# Fitting a nanobody to a stress-response A/B barrel protein

The target, a stress-response A/B barrel domain-containing protein from Alphaproteobacteria: MHRHTVLFNLKEDANETQVIERLRELAALPTVVAMVLEENIVPISDNSPYKWCLIGDFNDTDAREAYEKHETHVDIIRTTFLPNISGFIMSDINF

The starting nanobody: DVQLQASGGGSVQAGGSLRLSCVASQNASNLQFAGWYRQVPGSQRERVALILGSITYYAGSVEGRFTISRDNAKNSIYLQMNNLKPEDSAVYYCRAHLGRDYWGQGTQVTVSS

A model of the two together, with the target as the first chain:
Amino acid sequence: MHRHTVLFNLKEDANETQVIERLRELAALPTVVAMVLEENIVPISDNSPYKWCLIGDFNDTDAREAYEKHETHVDIIRTTFLPNISGFIMSDINF
Amino acid sequence: DVQLQASGGGSVQAGGSLRLSCVASQNASNLQFAGWYRQVPGSQRERVALILGSITYYAGSVEGRFTISRDNAKNSIYLQMNNLKPEDSAVYYCRAHLGRDYWGQGTQVTVSS
């Protein structure tokens, strides 16, 4: 099992509802076993600086790579994610 | 541990070009992402250009003028900066994800009018 985690913030001028709605479409892509996209319940602080959390689970690292190469993923990242985020960090683990 | 060294900064007149280099101390062939950021004193770092898998992304203020690239054989990430403007003056930092997140020490770019 491979877990891909992305913590991110949106720019102040981003349309949050539209961005999040578009990102939820990633859950329907081939090879995604499960996906969670939710708001952090902890208030923003130095120890917890990101408002949004996207977690995707895949059968293995190859499945996560196929997801990343999928044309819909590439389109959503280029047109919706990268233009609208103010910052992000990623984590990938196998378990 | 991985170290990133940024170089290639300098002084140039407006309209000029510079090429920044970022060299990783270890094999960087499996980067998930790499990018260039810039900072002027008193401001937050601004994302300038990013490679994420097969995707390249540019800030609107530099699109069409800057090009990010990588050379896996040299463990290097580059930023070609053309048609430089005074507002491009900043310390430029490279960022790479190699199992964890790493930052270079920065290289100064100064563009005079």
């Amino acid at each position: 099992m491979h877990r891909h985690t992305v913590l991110f913030n949106l720019k102040e001028d981003a349309n949050e509802t539209q961005v999040i709605e578009r990102l939820r479409e990633l859950a329907a892509l081939p090879t995604v076993v499960a996906m969670v996209l939710e708001e952090n319940i902890v208030p923003i602080s130095d120890n917890s600086p990101y408002k949004w959390c996207l977690i995707g689970d895949f059968n293995d690292t190859d499945a996560r790579e196929a997801y990343e190469k999928h044309e819909t993923h590439v389109d959503i990242i280029r047109t919706t994610f990268l233009p609208n985020i103010s910052g992000f960090i990623m984590s990938d683990i196998n378990f | 541990d991985v170290q990133l060294q940024a170089s290639g900064g300098g002084s140039v007149q407006a309209g000029g070009s510079l090429r920044l280099s970022c060299v990783a101390s270890q094999n960087a062939s499996n980067l998930q992402f790499a990018g260039w950021y810039r900072q002027v004193p008193g401001s937050q770092r601004e994302r300038v250009a990013l490679i994420l898998g097969s995707i390249t992304y540019y800030a609107g203020s530099v699109e069409g003028r800057f090009t990010i690239s990588r050379d896996n054989a040299k463990n290097s990430i580059y930023l070609q900066m053309n048609n430089l403007k005074p507002e491009d003056s900043a310390v430029y930092y490279c960022r790479a994800h190699l199992g964890r997140d790493y930052w270079g020490q920065g290289t100064q770019v100064t563009v005079s009018s």

The site spanned the target's helical residues, including Glu68, Val74, Ile77 and Arg78, loop residues such as Leu82 and Pro83, and a strand carrying Phe88 and Met90. All structures and changes in binding described here were computed, not measured.

Each trial made replacements in the template, the best design up to that point. Replaced residues always belong to the nanobody, which is numbered sequentially along its chain, not by an antibody scheme.

## CDR2 and neighboring CDR1

The first trial put valine in place of Leu52, tyrosine in place of Ile55 and histidine in place of Tyr57, all in CDR2. The starting design had no reliably predicted position on the target, so these residues had no known partners. The calculation disfavored the variant, which was also left without a dependable placement.

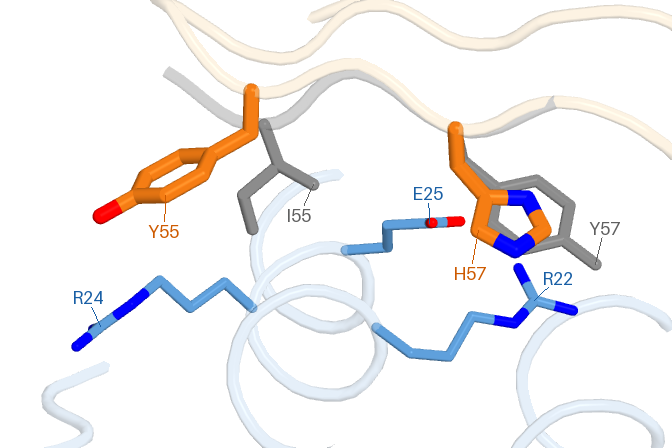
Tyrosine in place of Ile55 and histidine in place of Tyr57, overlaid near target Arg22, Arg24 and Glu25, with old side chains gray, new ones orange and target residues blue. The close-ups each come from a single predicted structure, whose polar contacts are dashed; only those that persist from model to model count as bonds in the text.

Next came aspartate in place of Leu50 and phenylalanine in place of Leu52, again from the unplaced start. This pair was disfavored. The docking remained uncertain, leaving no contacts to explain why.

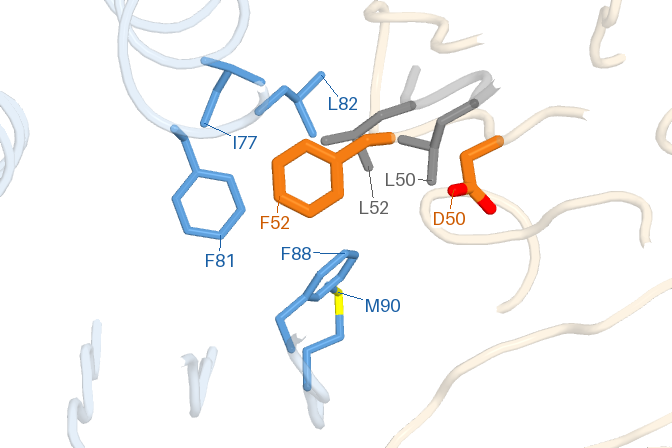
Aspartate in place of Leu50 and phenylalanine in place of Leu52, near target Phe81, Leu82 and Phe88.

The third trial used glutamate in place of Phe33 in CDR1 and arginine in place of Tyr57, exchanging aromatic rings for charges. It was disfavored by the calculation, and no convincing complex emerged.

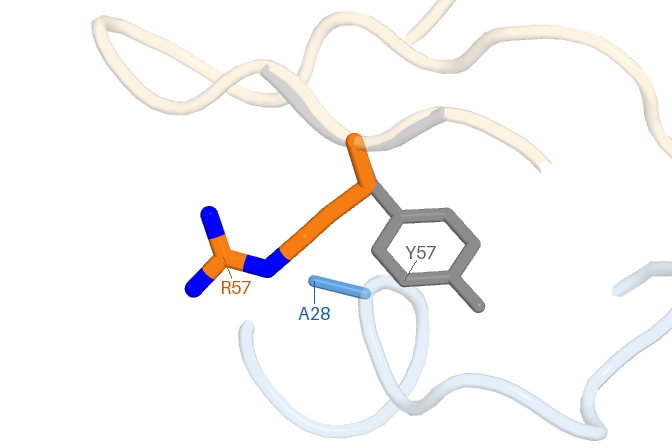
Arginine in place of Tyr57, overlaid near target Ala28.

The fourth combined arginine in place of Asn30, leucine in place of Phe33 and tryptophan in place of Tyr57. The calculation favored it, and it became the template. The nanobody now had a credible position, with Leu33 against the target's Phe88 and Trp57 against its Leu82 and Pro83, while Arg30 found no lasting partner. Covering those nonpolar side chains plausibly helped, though no replacement could be credited alone.

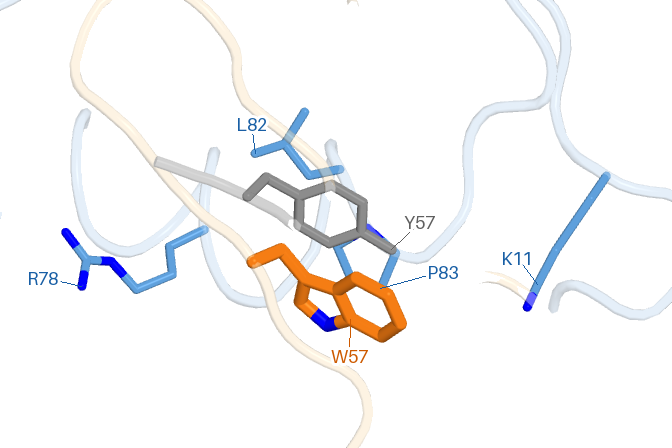
Tryptophan in place of Tyr57, with target Arg78, Leu82 and Pro83.

## Around the target's Leu82

Gln32 lay against the target's Met90, and Leu50 against its Leu82. With glutamate in place of Gln32 and phenylalanine in place of Leu50, the design was strongly disfavored and lost its reliable placement. A negative charge beside methionine could have been costly, but the larger ring arrived with it, so the cause was unresolved.

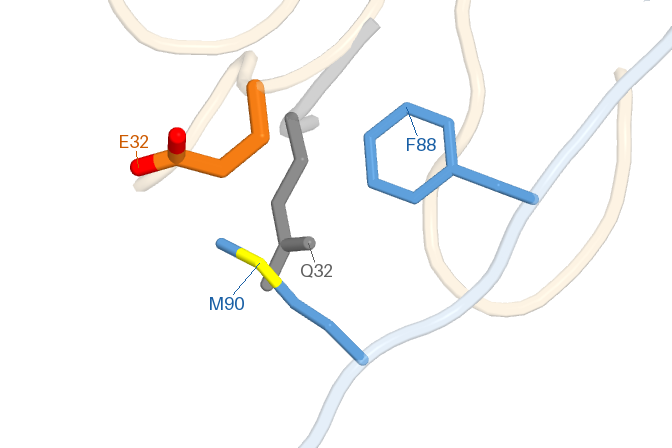
Glutamate in place of Gln32, overlaid beside target Phe88 and Met90.

Another trial put isoleucine in place of Leu50, the neighbor of target Leu82, and asparagine in place of Leu98, a CDR3 residue with no consistent partner. The calculation favored the pair, and both were carried forward. Ile50 still met Leu82, Asn98 remained unengaged, and the nanobody's His97 lost a hydrogen bond to target Tyr50. These contacts did not explain the gain.

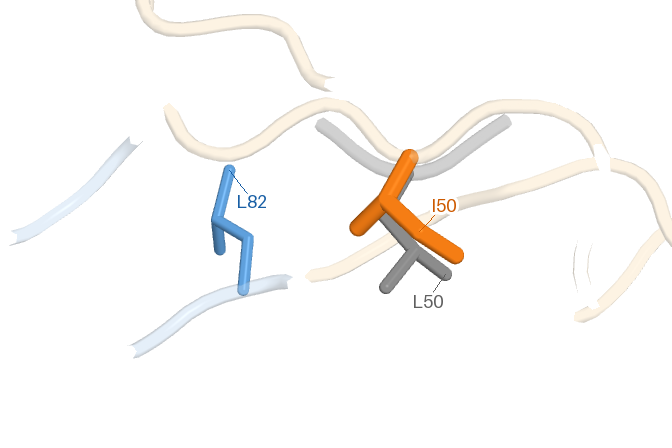
Isoleucine in place of Leu50, beside target Leu82.

Thr56 only grazed the target's Arg78 and Leu82, while Arg95 donated a hydrogen bond to the backbone of target Ser86. Tyrosine in place of Thr56, together with leucine in place of Arg95, was heavily disfavored. Tyr56 merely brushed Arg78, and Leu95, unable to supply that bond, made no stable contact. The nanobody's Trp57 shifted from target Pro83 toward Arg78, and its His97 left target Gly87. Although its Gln32 gained a bond to the target's Met90 backbone, the rearranged interface apparently fitted less well.

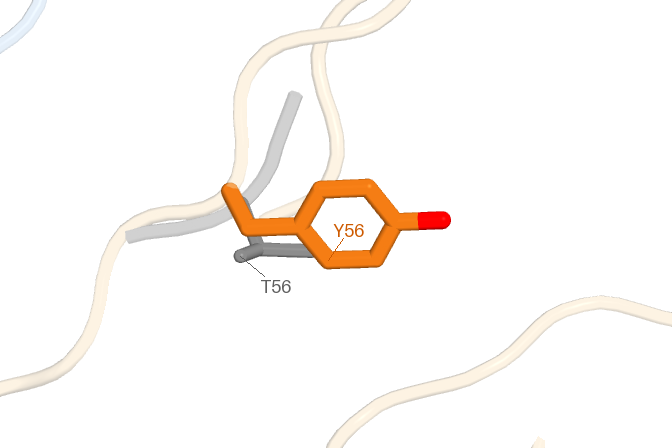
Tyrosine in place of Thr56, overlaid, with no target residue near enough to draw.

## The helical face and the edge of CDR3

Leu52 rested on the target's Phe81 and Leu82, and Ile55 on its Val74, Ile77 and Arg78. Valine in place of Leu52 and tyrosine in place of Ile55 were tried together, and the calculation disfavored them by a wide margin. Val52 exchanged target Phe81 for Phe88. Tyr55 left Arg78 but formed hydrogen bonds to target His73 and the Glu68 backbone, while the nanobody's His97 regained its bond to target Tyr50. Exposed hydrogen bonds compete with water, so they may have been poor compensation for disturbing the fit of the original aliphatic pair.

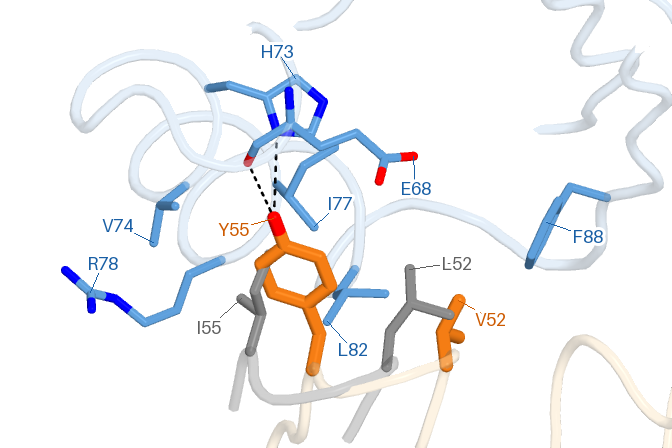
Valine in place of Leu52 and tyrosine in place of Ile55, with target Glu68, His73, Val74, Ile77 and Leu82.

The next trial paired valine in place of Ile50, which touched target Leu82, with serine in place of Gly99, which skimmed target Tyr50 and Phe88. It was strongly disfavored, and the docking became unreliable. Valine may have been too short to support the Leu82 contact, or serine may have crowded a spot suited to glycine.

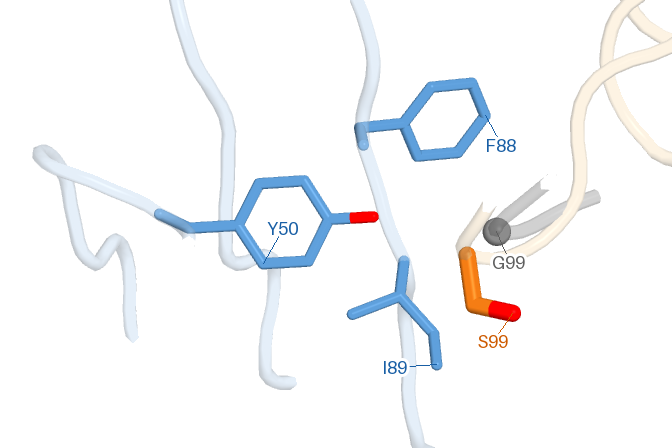
Serine in place of Gly99, near target Tyr50, Phe88 and Ile89.

Serine in place of Gly99 returned alongside serine in place of Thr56, both positions having only marginal contact with the target. The calculation disfavored this combination too, though less severely. Ser56 kept its light touch on target Arg78 and Leu82, and Ser99's backbone hydrogen-bonded to target Tyr50. Even with the nanobody's Leu33 reaching target Ile85 and its His97 bonding to Tyr50, there was no predicted benefit. Ser99 evidently allowed docking, which suggested that Val50 had contributed to the previous, larger loss.

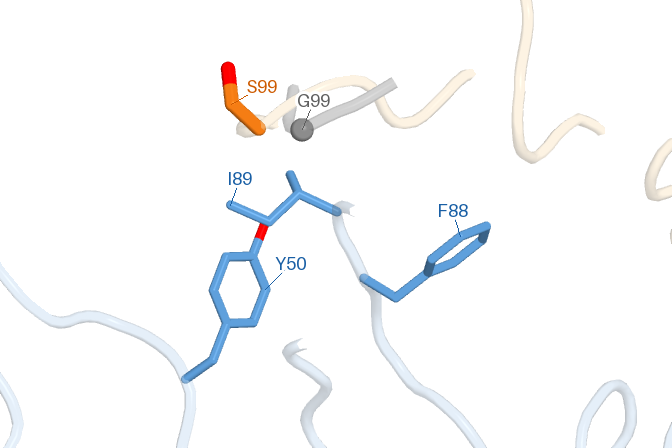
Serine in place of Gly99, this time accompanying Ser56, with target Tyr50, Phe88 and Ile89.

## The Pro83 and Phe88 surfaces

Trp57 covered the target's Leu82 and Pro83, with Thr56 at the fringe. Leucine in place of Thr56 and lysine in place of Trp57 gave a design that was heavily disfavored and could not be placed with confidence. A flexible, charged lysine was probably a poor substitute for a broad ring over nonpolar residues, although Leu56 may have shared the responsibility.

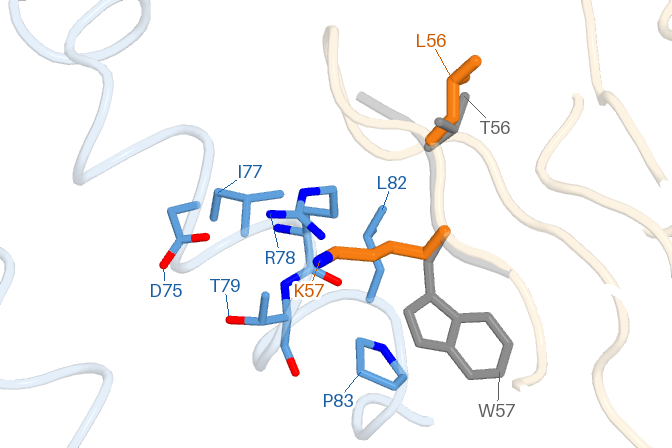
Leucine in place of Thr56 and lysine in place of Trp57, overlaid near target Arg78, Leu82 and Pro83.

The following trial introduced threonine in place of Leu33, which met target Phe88, and glutamine in place of Leu52, which met target Phe81 and Leu82. These were disfavored by the calculation. Thr33 retained Phe88 and Gln52 retained Leu82, but the Phe81 contact disappeared. Polar side chains likely gained less than leucines from being buried against this oily surface.

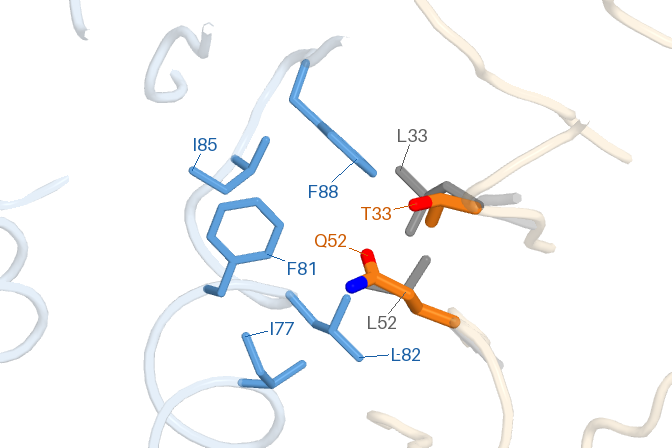
Threonine in place of Leu33 and glutamine in place of Leu52, with target Phe81, Leu82 and Phe88.

## CDR1 and the target's strand

Neither Ala28 nor Ala34 in CDR1 had a persistent partner on the target. Valine in place of Ala28 and methionine in place of Ala34 were strongly favored, producing a new template. The new side chains did not engage the target either. Instead, the nanobody's Arg30 formed a salt bridge with target Glu68 and settled against target Arg64 despite their like charges. Position 34 usually faces a nanobody's core, so better internal packing may have repositioned CDR1. Arg95 lost its bond to the target's Ser86 backbone, suggesting that this bond was dispensable.

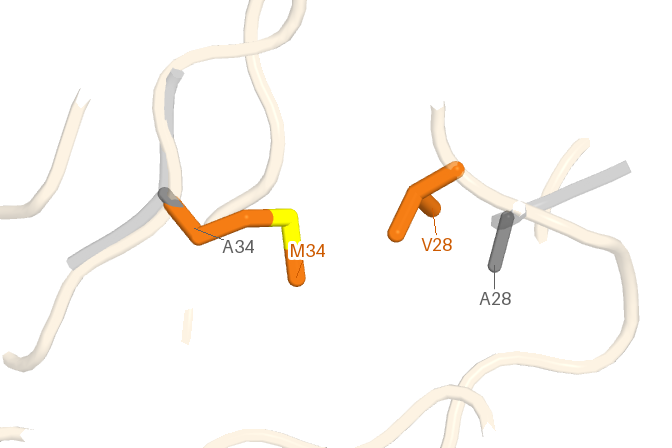
Valine in place of Ala28 and methionine in place of Ala34, overlaid, with no target residue within drawing range.

Leu31 lay across the target's Met90, Ser91 and Asp92, while Ile50 touched its Leu82. The calculation favored alanine in place of Leu31 with phenylalanine in place of Ile50, and the template took on both. Ala31 kept only Met90, and Phe50 scarcely reached Leu82. The nanobody's framework Arg47 gave up a bond to the target's Leu82 backbone and came against its Lys11, while Asn98 left target Phe88. Trimming a greasy side chain beside Asp92 may have helped, but the contacts offered no clear explanation. Phe50's acceptance cast suspicion on Glu32 in the fifth trial, though the template had since changed.

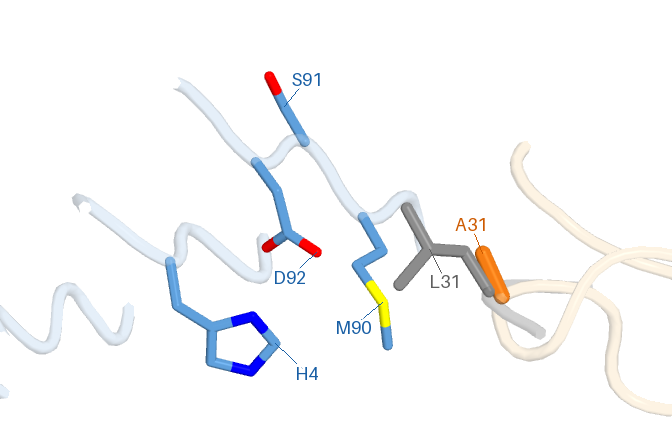
Alanine in place of Leu31, with target His4, Met90, Ser91 and Asp92.

Ala31 now touched target Met90, and Gly99 shared a backbone-to-backbone hydrogen bond with target Phe88. Valine in place of Ala31 and lysine in place of Gly99 were sharply disfavored, with no trustworthy complex remaining. Both added bulk beside the strand, where a backbone bond requires close approach, so crowding was a plausible cause.

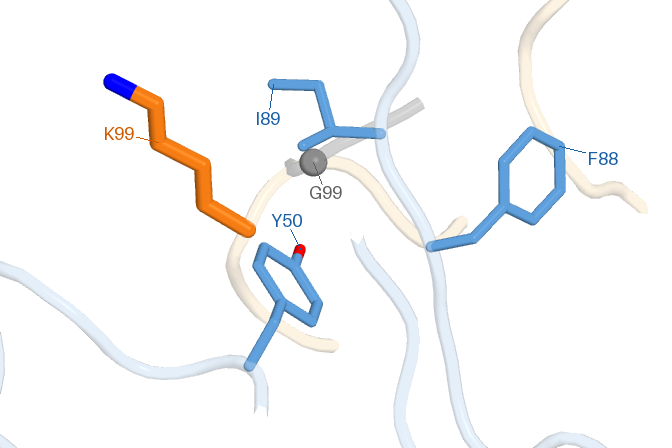
Lysine in place of Gly99, near target Tyr50, Phe88 and Ile89.

One trial combined aspartate in place of Ser29, aspartate in place of Trp57 and tryptophan in place of His97. Ser29 had no regular partner, and Trp57 covered target Leu82 and Pro83. His97 lay along target Gly87 and Phe88, hydrogen-bonding to the latter's backbone. The calculation strongly disfavored the variant, and its placement became uncertain. Altering both the nonpolar cover and the strand contact probably cost too much, though the individual effects could not be separated.

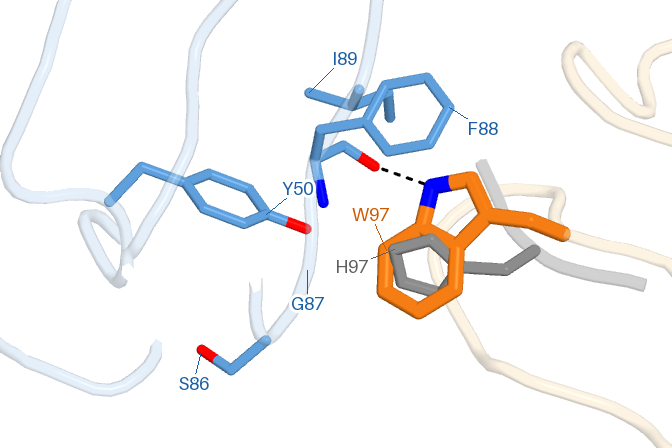
Tryptophan in place of His97, near target Ser86, Gly87 and Phe88.

## What this target wants

The best design came from the fourteenth trial. It had a confidently modeled interface and was strongly favored over the start, carrying Val28, Arg30, Ala31, Leu33, Met34, Phe50, Trp57 and Asn98.

Its sequence: DVQLQASGGGSVQAGGSLRLSCVASQNVSRAQLMGWYRQVPGSQRERVAFILGSITWYAGSVEGRFTISRDNAKNSIYLQMNNLKPEDSAVYYCRAHNGRDYWGQGTQVTVSS

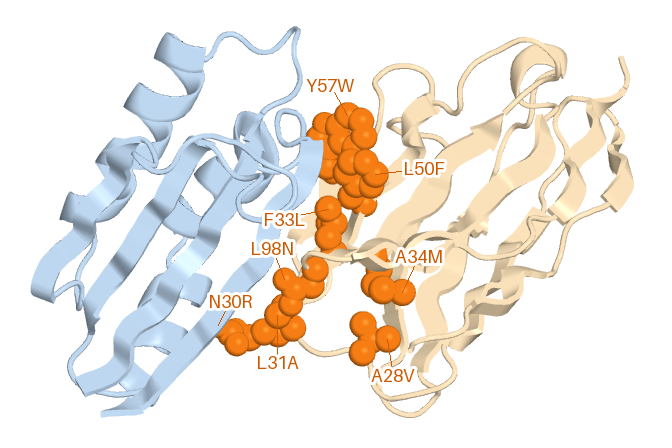
The final complex, with the target pale blue, the nanobody pale orange and side chains that differ from the start as orange spheres.

The predictions favored nonpolar cover around the target's Leu82, supplied by the nanobody's Leu33, Leu52 and Trp57. Leu33 also reached target Phe88, Trp57 covered target Pro83, and Ile55 fitted against target Val74, Ile77 and Arg78.

Along the strand, they favored close approach and backbone hydrogen bonds. The nanobody's His97 and Gly99 bonded to target Phe88, its Asn98 to Met90 and its Arg47 to Ile85, while small Ala31 sat beside Met90. Positively charged Arg30 paired with the target's Glu68 and Asp92, with Val28 and Met34 possibly supporting its loop.

The combinations to avoid, by these predictions, included those with charges at nanobody position 57, polar residues at 33 and 52, tyrosine at 55 or anything larger than glycine at 99. Since replacements always came in groups, these preferences remained inferences, and extra hydrogen bonds alone did not ensure better predicted binding.